# Mutating a minibinder against an Aquimonas response regulator

The target is a response regulator receiver domain-containing protein from Aquimonas.

Target sequence: MSGDKGQGLRLLHVEDDPAIRAIARIALTQVGQFTLLSCASGAEALENAPGFDPHILLLDVMMPGMDGPTTLRGLAGRMPLEDRLVMFMTAKVQPSDIEAYRAEGAQGVIIKPFDAMRLYRTVLDEWEALRERRSRA

Starting binder sequence: MLEEEIKKALKKVKKFYRKYIKAKREGSPEDDKKKYFFDYLNAFAEYVLALEKKQGRELSPEEIARIMKSAREMVESE

Structure prediction before any mutation:
Amino acid sequence: MSGDKGQGLRLLHVEDDPAIRAIARIALTQVGQFTLLSCASGAEALENAPGFDPHILLLDVMMPGMDGPTTLRGLAGRMPLEDRLVMFMTAKVQPSDIEAYRAEGAQGVIIKPFDAMRLYRTVLDEWEALRERRSRA
Amino acid sequence: MLEEEIKKALKKVKKFYRKYIKAKREGSPEDDKKKYFFDYLNAFAEYVLALEKKQGRELSPEEIARIMKSAREMVESE
Repeated sequence: MSGDKGQGLRLLHVEDDPAIRAIARIALTQVGQFTLLSCASGAEALENAPGFDPHILLLDVMMPGMDGPTTLRGLAGRMPLEDRLVMFMTAKVQPSDIEAYRAEGAQGVIIKPFDAMRLYRTVLDEWEALRERRSRA
Repeated sequence: MLEEEIKKALKKVKKFYRKYIKAKREGSPEDDKKKYFFDYLNAFAEYVLALEKKQGRELSPEEIARIMKSAREMVESE
């Protein structure tokens, strides 16, 4: 098995759109080889994420009811987030949006639509960058 | 209608996987191989979604891996 994919990493993905979620599930499990918990809502993520203990959280920003930032705040109350990679997924980003997401605790943003062949690499690059920053702190 | 959707989606998966493996075997340009593999993954997502609609639940990663392997084997045994 290649050591340059997501083997051994637990990834939480939260996305309400079933078609986008299906593509992401394939991209992250079959291409990226992550261990995946795929949730259709923020509420589902709050219920299941602490027991899953993810290394990586990918949260869609715009979801009915409980949006990505609200989901992240709820997760912060249920599990430590300090050593985990948090990324938001969004259809649009302005520079000010990036600053706001970072203030919410996200280390990065993925613009939708994403390339199913490249998604895992984008996530791994950010995970590796986080690990490098933490090893120097 | 759903059964026809499932059959149609599977045919698409096999079609694009055939193009991908043919392109690999013939040493086609990298862009062509990437295009066919990308089309295959998108078709496979449609197939998974159709199966999930029929079953009324999401498929597990293990179920998806098994189904993906089965589809590849169908084509490779031709």

All structures and outcomes here are computed predictions, and none has been measured in an experiment.

Trial 1. The mutation F37M changes a phenylalanine in binder helix 2 that rests against target M117. The predicted consequence for complex formation is a large gain. M37 lies against the same target residue, so the contacts alone do not explain the difference. A flexible methionine may fit these particular surroundings more easily than a rigid ring. F37M is kept, and this design becomes the baseline, the best so far, on which further mutations are made.

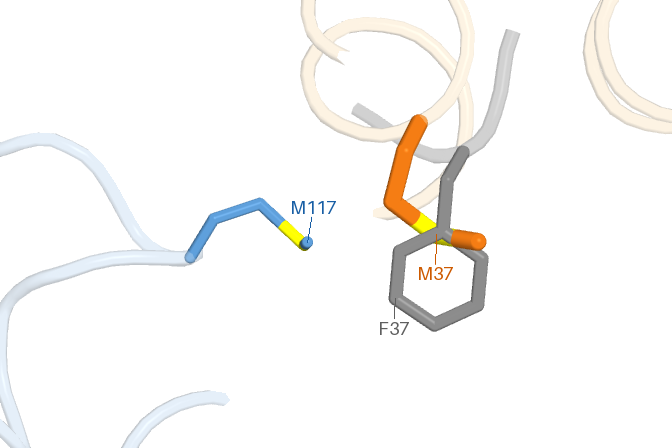
F37M beside target M117, with the old side chain in gray, the new one in orange and the target in blue. Each close-up shows one of several predicted models, with close polar atoms joined by dashes; the text goes by what most predictions agree on, which may be fewer bonds.

Trial 2. F44H and I64D are made together. F44, in binder helix 2, touches target I26, while I64, in helix 3, touches target I26 and Q30. With both in place, the binder is predicted to fall far short of the baseline. H44 still meets I26, D64 forms a salt bridge with target R25, and R25 trades its packing against binder E58 for a backbone hydrogen bond with binder L59. The new polar contacts probably cannot repay the loss of hydrophobic cover over I26, although neither mutation can be blamed separately. Both are discarded.

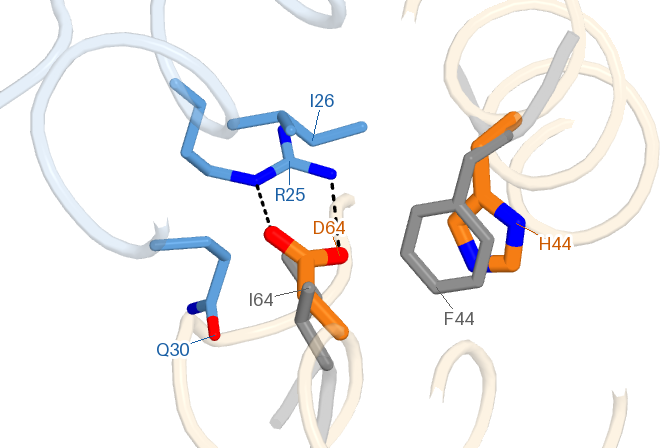
F44H and I64D with target R25, I26 and Q30.

Trial 3. A45L enlarges an alanine in binder helix 2 that sits against A22 and I23 on a target helix. Taken on its own, it is predicted to disfavor binding strongly. The binder can no longer be placed reliably on the target, so there are no new contacts to read. The helices probably approach too closely here to take a leucine comfortably, and A45 stays.

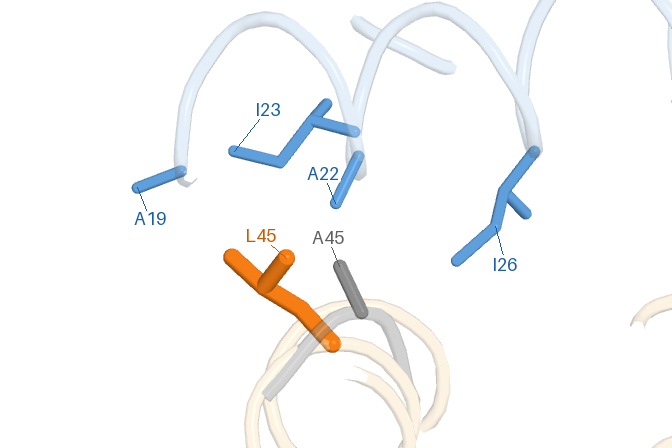
A45L with target A19, A22, I23 and I26.

Trial 4. F38N replaces a phenylalanine in binder helix 2 that lies against D115 in a target loop. Computationally, the binder carrying it binds more favorably than the baseline. N38 hydrogen-bonds to D115 and to the backbone of target A116 and M117, and it also rests against M117. Elsewhere, binder E58 loses its packing against target R25. An amide plausibly suits this loop because it can pair with a carboxylate and backbone groups that a phenyl ring leaves unsatisfied. F38N joins F37M in the baseline.

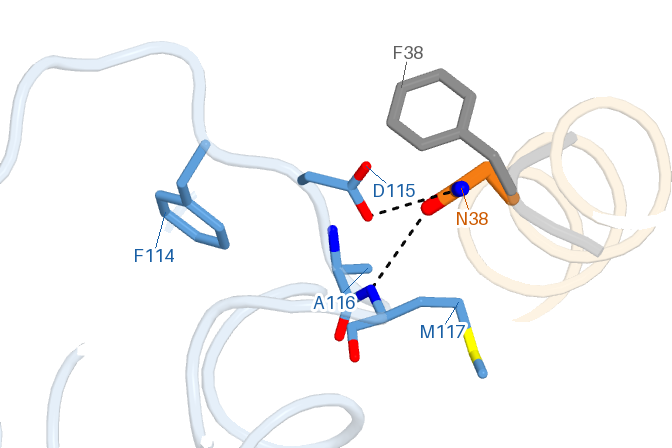
F38N with target F114, D115, A116 and M117.

Trial 5. A45L is paired with E58L. Binder A45 contacts target A22 and I23, and E58, in a binder loop, forms a salt bridge with target R21. Predicted affinity decreases sharply relative to the baseline, and no dependable arrangement of the complex emerges. A leucine at 58 cannot form a salt bridge, but A45L was very damaging alone and could account for the whole loss. Neither mutation is kept.

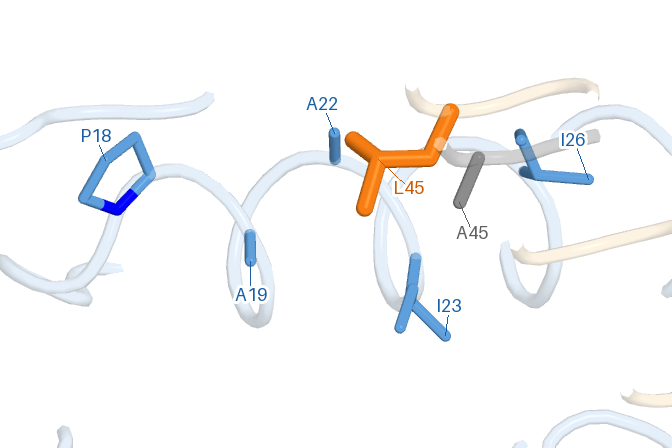
A45L with target P18, A19, A22, I23 and I26.

Trial 6. A65N alters an alanine in binder helix 3 that only grazes target Q30. For complex formation, the prediction is essentially no difference. N65 gains a hydrogen bond to Q30, which may be worth little more than the bonds both amides would otherwise make with water. The baseline keeps A65.

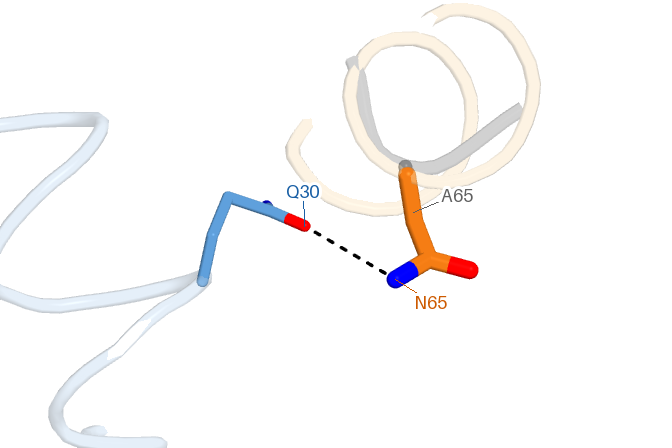
A65N beside target Q30.

Trial 7. K34H and N42Y both fall in binder helix 2. K34 holds its positive charge near that of target R118, and N42 touches target I23. With the pair in place, the binder is expected to outbind the baseline. H34 hydrogen-bonds to target D115 and nestles against D115, M117 and R118. Y42 keeps the I23 contact, reaches target A116 and hydrogen-bonds to the backbone of target F114. Binder N38 gives up its contacts with D115 and M117 but retains its bond to the A116 backbone. Relief of charge repulsion and the longer reach of tyrosine may both help, though the trial cannot separate them. Both enter the baseline.

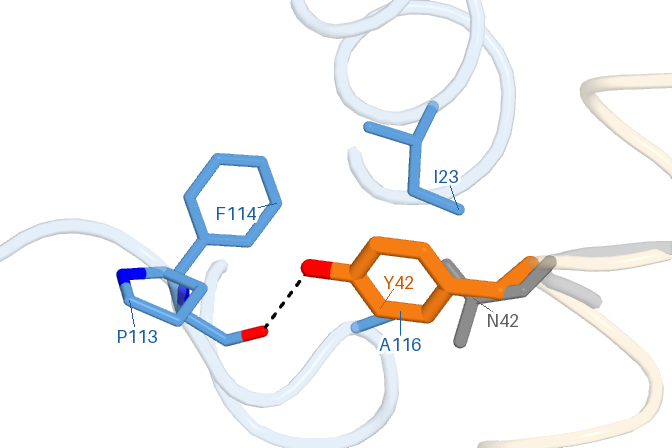
N42Y with target I23, P113, F114 and A116.

Trial 8. K8R exchanges one basic residue for another in binder helix 1, where K8 has no lasting contact with the target. By itself, it appears neutral for predicted binding. R8 finds no steady partner either, which probably explains the result, and it is not adopted.

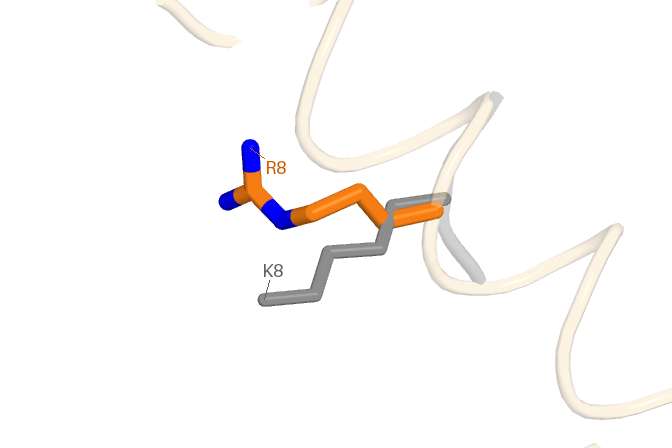
K8R, with no target residue near enough to draw.

Trial 9. R72M removes a charge from binder helix 3, at a position that does not consistently touch the target. In the computation, this variant binds comparably to the baseline. M72 also stays out of the interface, and a new contact between binder V48 and target I26 brings no evident benefit. R72 is retained.

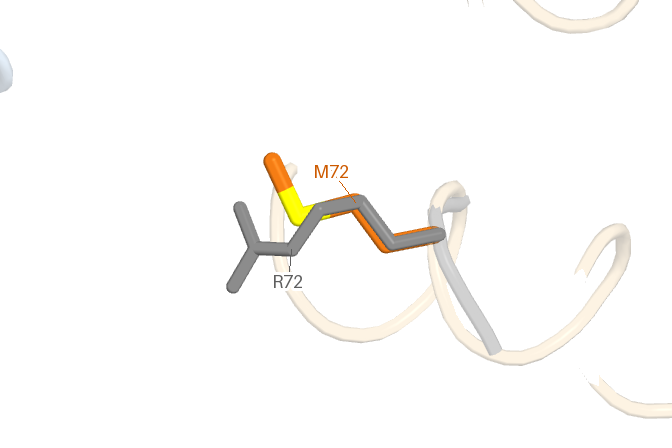
R72M, with no target residue within drawing range.

Trial 10. L41E and A45K put charges into binder helix 2, where L41 lies against target A116 and M117, and A45 against target A22 and I23. Modelled affinity drops far below that of the baseline. The position of the binder on the target becomes uncertain. Burying charges against these nonpolar residues is probably costly, and lysine may also crowd position 45, as leucine seems to. The share of each mutation is unknown, and both are dropped.

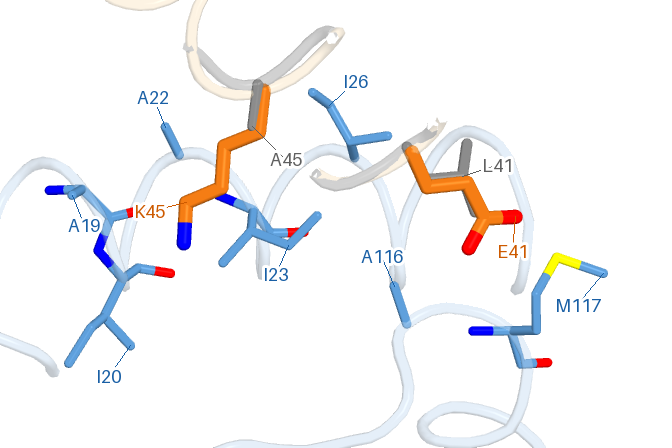
L41E and A45K laid onto the earlier design's pose, with target residues including A22, I23, A116 and M117.

Trial 11. A65G removes the methyl group from a residue in binder helix 3 that brushes target Q30. The computed effect on complex formation is negligible. G65 remains in marginal contact with Q30, suggesting that the methyl group adds little at this edge of the interface. The baseline is unchanged.

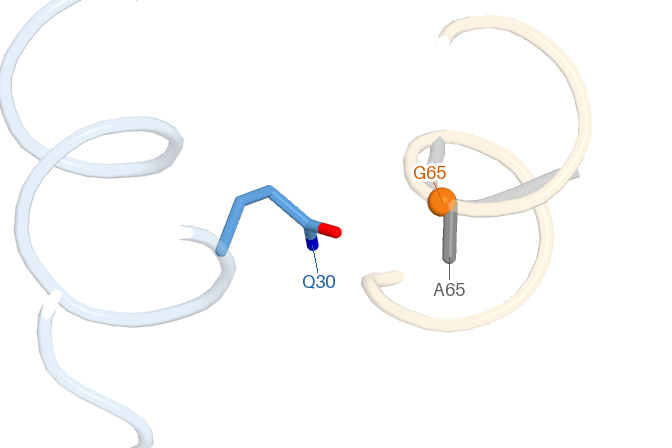
A65G beside target Q30.

Trial 12. Q55A shortens a glutamine in binder helix 2 that has no regular partner on the target. With alanine there, the binder is predicted to match the baseline. A55 likewise makes no stable contact, so there is presumably little to gain or lose. Q55 stays.

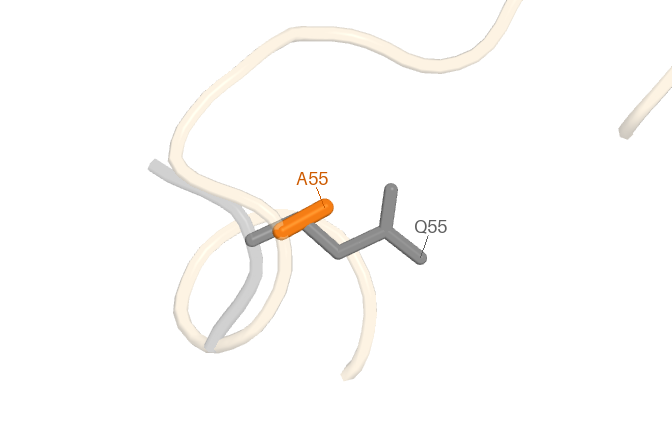
Q55A, with no target residue close enough to show.

Trial 13. A45L is now made on the baseline that includes H34, N38 and Y42, where binder A45 still sits against target A22 and I23. As a single change, it is predicted to weigh heavily against binding. L45 touches A22, I23 and also target I26. Binder N38 swaps its bond to the target A116 backbone for one to D115, binder E58 gains a salt bridge with target R25, and binder L49 loses contact with target P18. These scattered changes suggest that the larger side chain shifts helix 2 out of its seat, so added contacts need not mean a better fit. A45L is rejected.

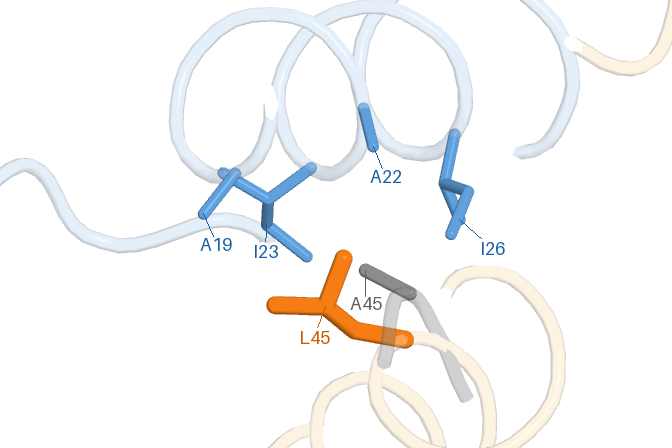
A45L among target A19, A22, I23 and I26.

Trial 14. F16K puts a charge in place of an aromatic ring in binder helix 1 that makes no persistent target contact. The variant is computed to bind about as well as the baseline. K16 does not engage the target, and binder E58 settles against target R25 to no clear effect. The position probably lies outside the binding surface, and F16 is kept.

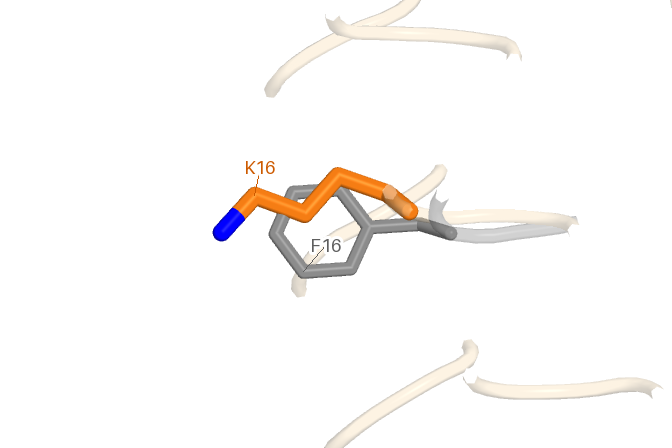
F16K, with no target residue near enough to appear.

Trial 15. D31E lengthens an acidic side chain in binder helix 2 that lacks a steady target contact. Predicted affinity holds at about the baseline level. E31 has the same charge and still finds no lasting partner, which is the likely reason. The mutation is not carried forward.

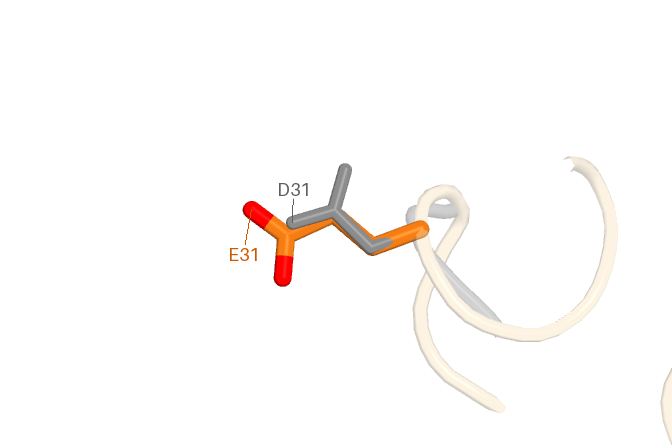
D31E, with no target residue close enough to draw.

Trial 16. E58Q neutralizes the binder loop glutamate, which in this baseline only skims target R21 and R25. The expected consequence for complex formation is no real change. Q58 leans against R25, while binder L49 loses its contact with target A19. The charge at 58 seems dispensable here, but with nothing gained, E58 remains.

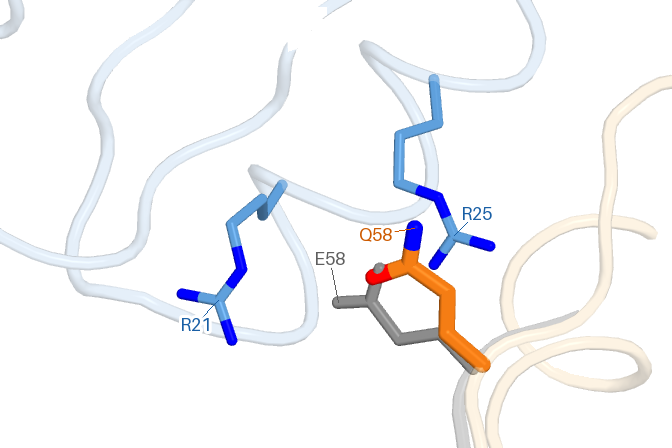
E58Q with target R21 and R25.

Trial 17. K12E reverses a charge in binder helix 1 that has no stable target contact, and A65G trims the helix 3 residue that lightly touches target Q30. With both in place, modelled binding is level with the baseline. E12 stays unengaged, and G65 still just reaches Q30. Target R25 gains packing from binder E58 and a backbone hydrogen bond with binder L59, apparently of little net value. Neither mutation is adopted.

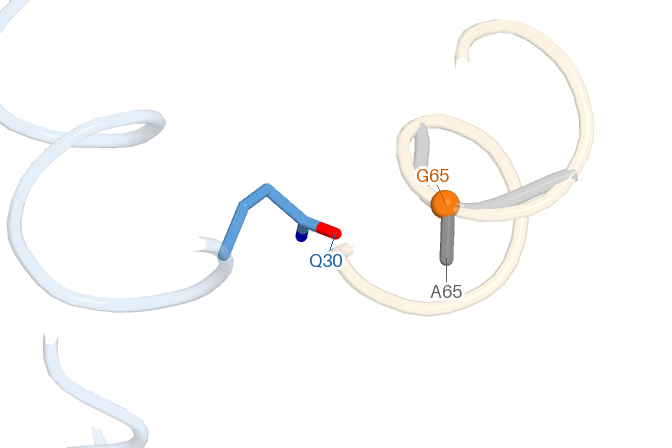
A65G next to target Q30.

Trial 18. M37F restores the original phenylalanine in binder helix 2, where M37 rests against target M117. Taken alone, the reversal is predicted to be neutral for binding. F37 also contacts M117, while binder L41 loses its contact with that residue and binder E58 gains packing against target R25. The large advantage of methionine in trial 1 therefore seems to depend on context. The intervening mutations at binder positions 34, 38 and 42 may secure the target loop well enough for either side chain to serve. M37 stays.

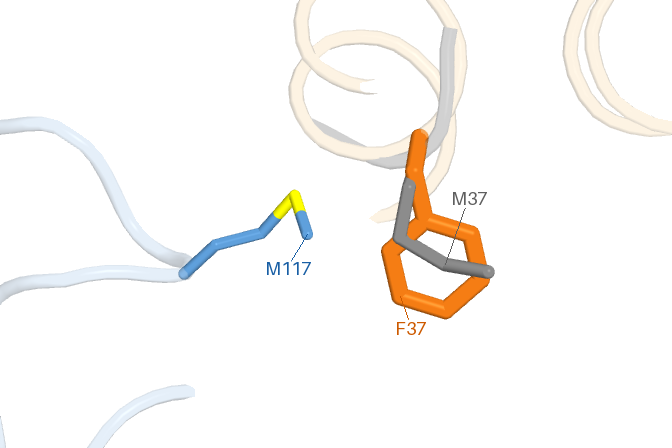
M37F beside target M117.

The best design overall comes from trial 7 and carries K34H, F37M, F38N and N42Y. It is predicted to bind far better than the starting design, and its interface is modelled with confidence.

Final binder sequence: MLEEEIKKALKKVKKFYRKYIKAKREGSPEDDKHKYMNDYLYAFAEYVLALEKKQGRELSPEEIARIMKSAREMVESE

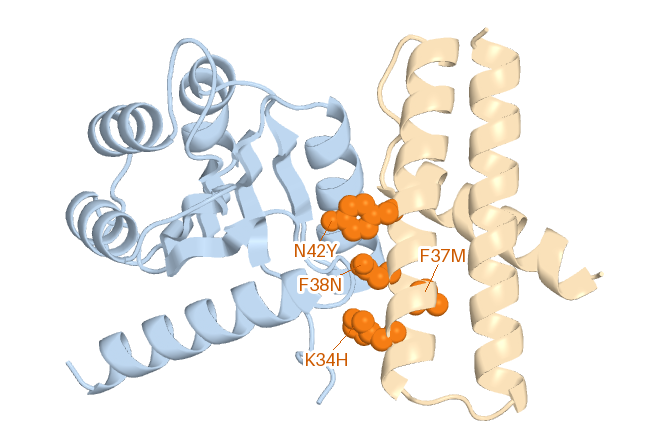
The whole final complex, with the target in pale blue, the binder in pale orange and the side chains that differ from the start as orange spheres.

The predictions favor a binder whose helix 2 engages both the target loop from F114 to M117 and the target helix from P18 to Q30. At the loop, they favor side chains that can hydrogen-bond: asparagine at binder position 38, and histidine at 34 with tyrosine at 42, tested only as a pair. Beside these, hydrophobic residues cover target A116 and M117, with leucine at binder position 41 and, in the final context, either methionine or phenylalanine at 37.

Along the target helix, the predictions favor a small alanine at binder position 45, facing target A22 and I23. Around it, binder F44 and I64 cover target I26, and binder L49 covers target P18 and A19. Binder E52 pairs with target R25, and binder P61 and M68 meet target Q30, although these three positions and 49 are never varied. The changes to avoid are added bulk at 45 and, judging from paired mutations, charged or polar replacements at 41, 44 and 64 and perhaps a positive charge near target R118. Mutations at the rim, such as E58Q and those at binder position 65, or away from the interface offer little predicted gain.